Client: My target is the very-short-patch-repair endonuclease from Kaistia: MTGSRKSSSNKPVAPLLRQRSHELRQAMSEPEQIIWKHLRAHRFHGLGFRRQVPIAGCVVDFVCHERRLIVEIDGATHGADEAIRRDEARTRRLEAEGYRVVRYWNNDIMTNLDGVLLDLVGVLAQEWTE

My starting design is an antibody Fv: VH: DVQLQESGPSLVKPSQTLSLTCSVTGDSVASGAWSWIRKFPGNRLEYMGYVSDDGDDFYNPSLKSRISITRDTSKNQYYLDLNSVTTEDTATYYCANNALAYWGQGTLVTVSA VL: DIVLTQSPATLSVTPGNSVSLSCRASQSVSPRRHWYQQKSHESPRLLIKFGSILESGIPSRFSGSGSGTDFTLSINSVETEDFGMYFCQQAYDDPYTFGGGTKLEIK

In silico complex, binder last:
Amino acid sequence: MTGSRKSSSNKPVAPLLRQRSHELRQAMSEPEQIIWKHLRAHRFHGLGFRRQVPIAGCVVDFVCHERRLIVEIDGATHGADEAIRRDEARTRRLEAEGYRVVRYWNNDIMTNLDGVLLDLVGVLAQEWTE
Amino acid sequence: DVQLQESGPSLVKPSQTLSLTCSVTGDSVASGAWSWIRKFPGNRLEYMGYVSDDGDDFYNPSLKSRISITRDTSKNQYYLDLNSVTTEDTATYYCANNALAYWGQGTLVTVSA
Amino acid sequence: DIVLTQSPATLSVTPGNSVSLSCRASQSVSPRRHWYQQKSHESPRLLIKFGSILESGIPSRFSGSGSGTDFTLSINSVETEDFGMYFCQQAYDDPYTFGGGTKLEIK
Repeated sequence: MTGSRKSSSNKPVAPLLRQRSHELRQAMSEPEQIIWKHLRAHRFHGLGFRRQVPIAGCVVDFVCHERRLIVEIDGATHGADEAIRRDEARTRRLEAEGYRVVRYWNNDIMTNLDGVLLDLVGVLAQEWTE
Repeated sequence: DVQLQESGPSLVKPSQTLSLTCSVTGDSVASGAWSWIRKFPGNRLEYMGYVSDDGDDFYNPSLKSRISITRDTSKNQYYLDLNSVTTEDTATYYCANNALAYWGQGTLVTVSA
Repeated sequence: DIVLTQSPATLSVTPGNSVSLSCRASQSVSPRRHWYQQKSHESPRLLIKFGSILESGIPSRFSGSGSGTDFTLSINSVETEDFGMYFCQQAYDDPYTFGGGTKLEIK
């Protein structure tokens, strides 16, 4: 008369955060699409970048876990002190998890992609210690 | 130290499938993106495509109906299958990582009746 | 596909002299432009990535310069081991494409 019951001790990623990450990957902005074209498929120094990844309660634009580097794409209209404080708090949260955060403006990606990618090369070189 | 090595037949008949293996040491095929490139007589290089750990694979449109690139993570190998070959597919075939920084030695495949 | 046109097709040089190899792209491929060397019976060897960054282990006599549509590989004081084929390559758009090559040979 007793049925067998199965239980799991799995601790999956919270469903809401996972769902939001999926939705954001499907709706990248034009600057995000441009930078992703150059990061995808290990084409940037052979490094694996992922997009729209939940880390420490944030959904980050791009991350290379191997180098613990997060790349964020920000709007060029950041002028309010409140937005600046929010970015700083977000950065501190991500840094507490052991990540370095670099940020690039939408306009810099749209008008100076070469400079953005070369800066990113320089960022990775600074962490390239044997 | 990443090393790649191609293996497979050196002679394939027209209309058959060309199947090559790339064996990888010093890195995991399960992580990364892994490419095939070929060099025709006359020194023309052609990028064929890649298989990627995130499923974002790519095949050159000139080959897309004939080409398949797959991997076996348990053997740490990835593969090229090129269907319906003709003599125009005669080339030296290279495997490489998708940054094209590490290359195999190359294997000449001749397609001949 | 982005077309890369290399010139010259063949370049004869006496060891010790300096040379420049040219690559022209059908559209800007900046910054995803690279240079490879291939000697007889060897696989291609990456020399320069992103137009000007020297790959680890490549001698400093090699350098890259130029723009996204016109870029150059320079070899200062050519040595005998430098003879072989040189290819430019773009990784800006899929599929990646290569130039037709420049053969560097002894004069």

How does it sit?

Consultant: Structures and binding outcomes here are all predictions from modeled complexes, not measurements. With each chain numbered sequentially, the heavy chain meets the target loop from R40 to R43. The light chain shares that loop, continues to target F44 and H45, and reaches helices bearing K37, H38, D114, L117 and V121.

Client: What about heavy G to A at position 32, with light A to G at 91, D to G at 94 and Y to F at 96?

Consultant: Predicted binding is greatly reduced, and no reliable pose emerges. Light G94 cannot form the aspartate's salt bridges to target R40 and R43, a plausible cost, though four changes share the blame.

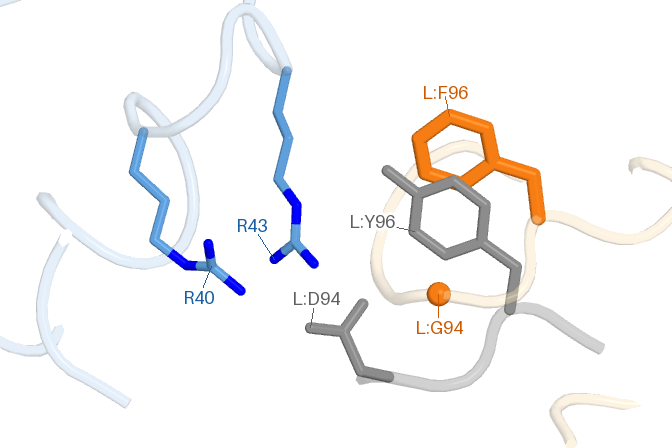
Light D to G at 94 and Y to F at 96 near target R40 and R43, with old side chains gray, new ones orange and target residues blue. In every panel, a dashed line is a polar contact in that particular model; some don't hold up in repeat predictions, and the text doesn't count them.

Client: And light Y to K at position 92?

Consultant: That is predicted to be deleterious. The tyrosine rests against target H38, while the mutant's placement is uncertain. Lysine removes a ring and brings positive charge near target K37, and either could hurt.

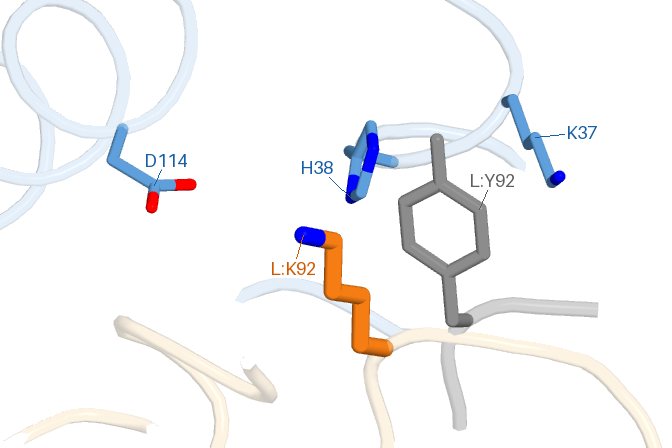
Light Y to K at 92 near target K37, H38 and D114.

Client: Heavy G to T at position 32, plus light P to H at 31?

Consultant: The pair is predicted to destabilize the complex severely, leaving no dependable pose. In the parent, heavy G32's backbone hydrogen-bonds to target H42, and light P31 lies against target D114 and L117. Larger residues may crowd either site.

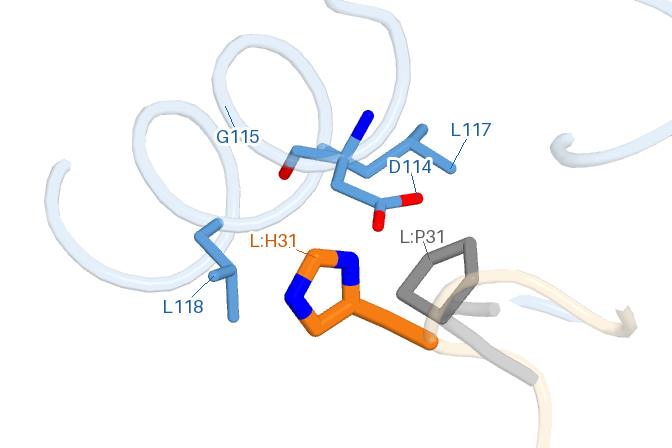
Light P to H at 31, overlaid on the parent's pose, near target D114, L117 and L118.

Client: Light R to K at position 32?

Consultant: Predicted binding is essentially unchanged. Lysine keeps the packing and backbone hydrogen bond at target H38, and trades contact with R43 for F44. Arginine's extra hydrogen bond seems dispensable.

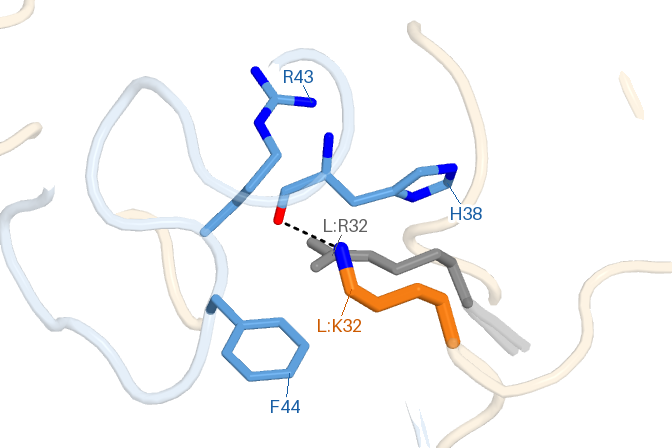
Light R to K at 32 beside target H38, R43 and F44.

Client: Take heavy Y to L at position 50, with light F to S at 50, Y to S at 92 and D to Y at 93.

Consultant: This mutant is a far poorer predicted binder and cannot be placed with confidence. It removes three interface rings, including heavy Y50 with its hydrogen bonds to target R40 and R43, and the acid paired with target K37. Their costs cannot be separated.

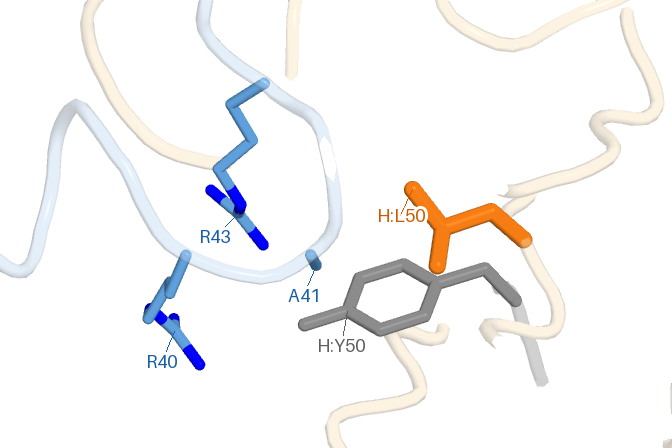
Heavy Y to L at 50 near target R40, A41 and R43.

Client: What does heavy D to G at position 56 do?

Consultant: It is predicted to be neutral. The salt bridge to target R40 goes, as does light S30's hydrogen bond to target D114. Heavy S52 and D54 gain contacts with target A41, perhaps compensating.

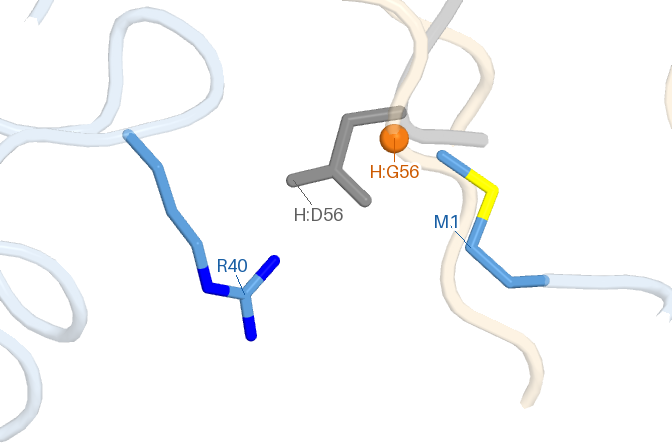
Heavy D to G at 56, shown with target M1 and R40.

Client: How about heavy A to G at position 33 and A to Q at 101, with light Y to F at both 92 and 96?

Consultant: Predicted binding is improved, and this becomes the parent. Both phenylalanines keep their packing, on target H38 and R43 respectively, suggesting the hydroxyls are unnecessary. Light F92 adds a backbone hydrogen bond to target K37, and light F50 reaches target L118, though heavy Y50 loses its bond to R43. The two new heavy residues only graze the target, and no single change can claim the gain.

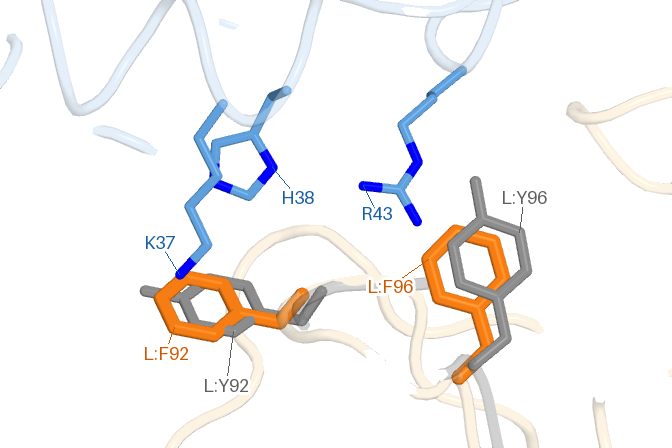
Light Y to F at 92 and 96 beside target K37, H38 and R43.

Client: Heavy N to W at position 98 and A to L at 99, with light R to M at 32 and D to W at 94?

Consultant: Predicted binding is sharply reduced, with no trustworthy pose. The parent's heavy N98 hydrogen-bonds to target A41's backbone, and heavy A99 touches target H45. Extra bulk may not fit there, and light D94's salt bridges are forfeited too.

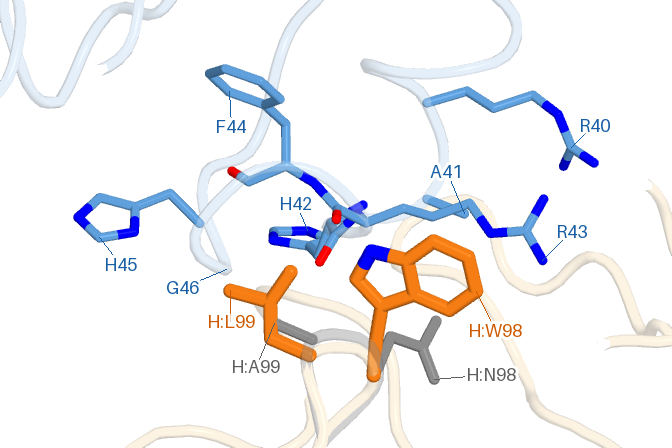
Heavy N to W at 98 and A to L at 99, overlaid on the parent's pose, along target R40 to G46.

Client: Heavy F to Y at position 58, with light R to I at 32?

Consultant: Together they are predicted to stabilize the complex, so both carry forward. Light I32 gives up arginine's hydrogen bonds but packs against target H38 and F44, rings that may suit a nonpolar neighbor. Heavy Y50 regains its bond to target R43, while light R33 loses a salt bridge to target D114. Heavy 58 makes no lasting contact either way, but could matter indirectly.

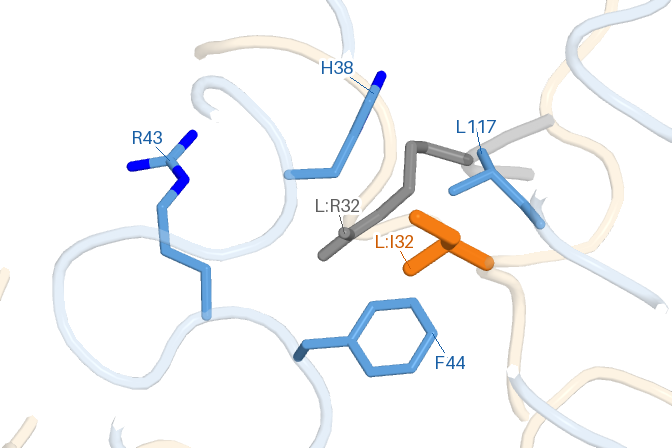
Light R to I at 32 near target H38, R43, F44 and L117.

Client: Light K to H at position 49 and F to Q at 96?

Consultant: That makes a poorer predicted binder, with a shifted pose. Light H49 still touches target H45 but loses lysine's hydrogen bond to it and the contact with W128. Light Q96 abandons the ring's packing on target R43. Either loss could be responsible.

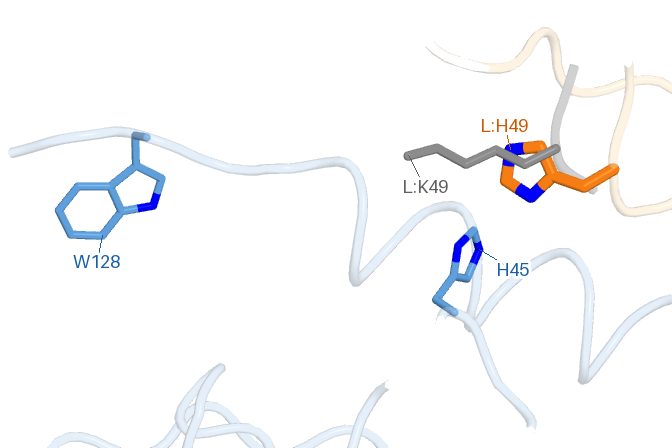
Light K to H at 49 near target H45 and W128.

Client: Heavy Y to S at position 50 and D to T at 53, with light S to D at 30 and F to V at 92?

Consultant: The set is predicted to be strongly deleterious. Heavy 50 loses its hold on target R40, A41 and R43, and heavy 53 its hydrogen bond to H42. Light V92 no longer packs on target H38, and light D30 replaces a hydrogen bond to target D114 with a likely charge repulsion.

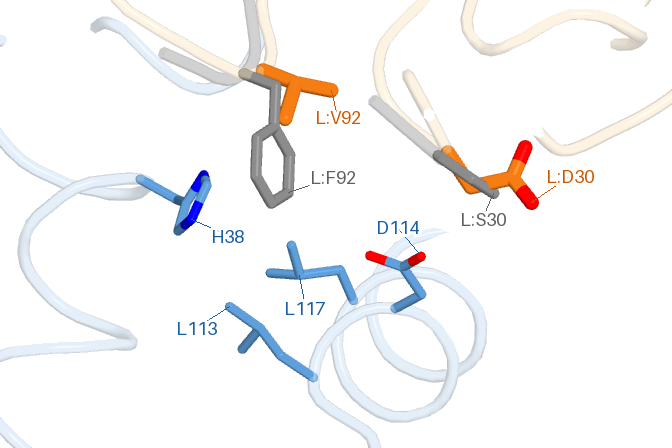
Light F to V at 92 and S to D at 30 near target H38, L113, D114 and L117.

Client: Heavy G to L at position 32, with light F to L at 50, D to T at 93 and F to L at 96?

Consultant: These are predicted to destabilize the complex badly, and the pose is unresolved. Leucine may cover less than light F50, which spans target F44, H45, V121 and W128. The ring against target R43 and the acid facing K37 also go, while heavy 32 gains bulk.

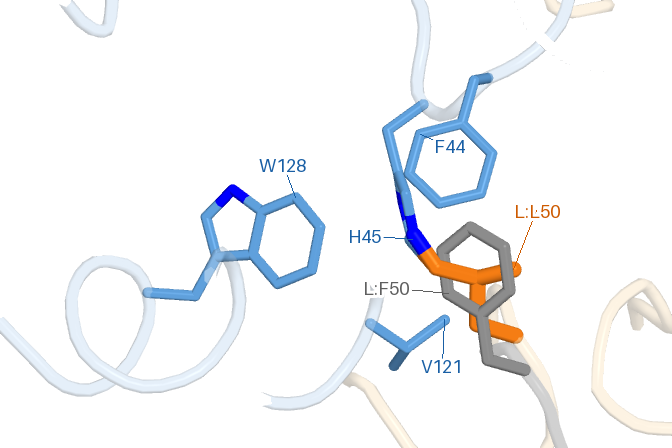
Light F to L at 50 near target F44, H45, V121 and W128.

Client: Heavy Y to I at position 50, with light S to F at 30?

Consultant: Predicted binding stays about level, so the parent stands. Heavy I50 loses the hydrogen bonds to target R40 and R43, while light F30 swaps its bond to target D114 for packing on D114 and L118. The effects may cancel, or both may be small.

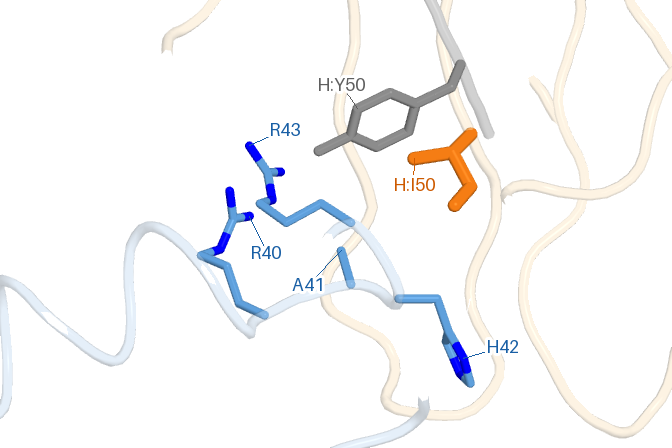
Heavy Y to I at 50 beside target R40 to R43.

Client: Heavy D to K at position 56 and N to F at 98?

Consultant: A much poorer predicted binder results, without a credible pose. Removing heavy 56's charge is tolerated in the starting design, but reversing it may repel target R40. Phenylalanine also cannot make asparagine's hydrogen bond to target A41.

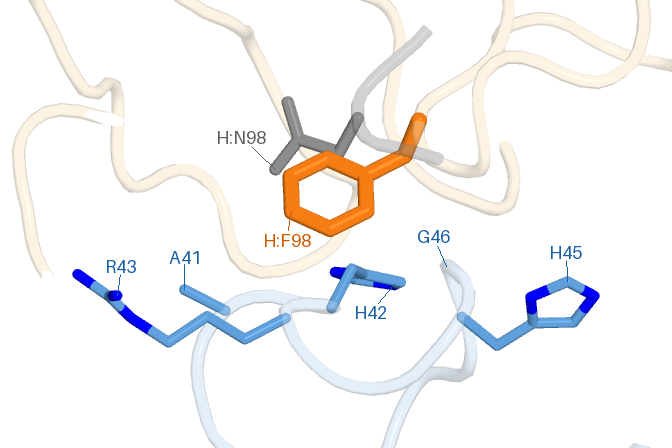
Heavy N to F at 98 near target A41, H42, R43 and H45.

Client: Light R to L at position 33?

Consultant: That is predicted to be beneficial, and it is kept. Neither residue makes steady contact with the target, and a few packing contacts elsewhere disappear, so the contacts do not explain the gain.

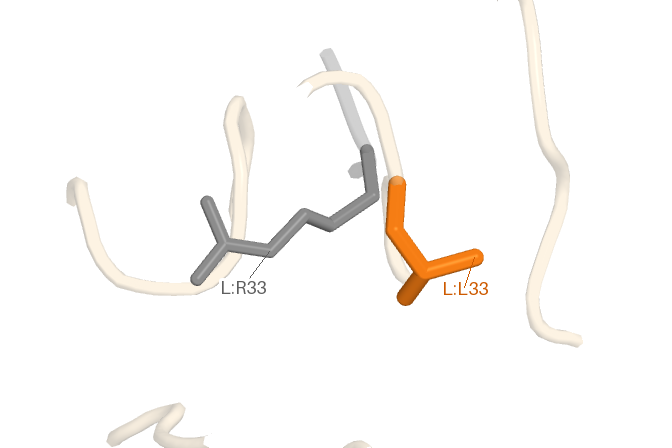
Light R to L at 33, with no target residue close enough to draw.

Client: Which design is best overall?

Consultant: That last mutant: VH: DVQLQESGPSLVKPSQTLSLTCSVTGDSVASGGWSWIRKFPGNRLEYMGYVSDDGDDYYNPSLKSRISITRDTSKNQYYLDLNSVTTEDTATYYCANNALQYWGQGTLVTVSA VL: DIVLTQSPATLSVTPGNSVSLSCRASQSVSPILHWYQQKSHESPRLLIKFGSILESGIPSRFSGSGSGTDFTLSINSVETEDFGMYFCQQAFDDPFTFGGGTKLEIK

It carries heavy G33, Y58 and Q101, and light I32, L33, F92 and F96. It is a far better predicted binder than the start, with moderate confidence in its interface.

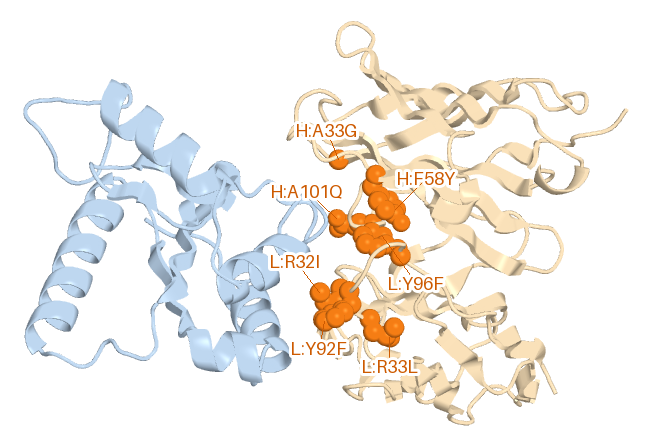
The final complex, with target pale blue, binder pale orange and side chains that differ from the start as orange spheres.

Client: So what does this target want?

Consultant: The predictions favor acids at light 93 and 94, facing target K37, R40 and R43, and hydrogen-bonding side chains at heavy 53 and 98 for target H42 and A41. They favor aromatic rings at light 50, 92 and 96, covering target F44, H38 and R43, with compact nonpolar residues at light 31 and 32 near target L117, and leucine over arginine at light 33. Heavy Y50 and D56 bind target R40 in the model, yet each can be replaced in at least one neutral mutant.

They argue against enlarging heavy G32 or N98, and against placing like charges together, as at heavy 56, light 30 or light 92. Most of these preferences come from combined changes, so they remain inferences.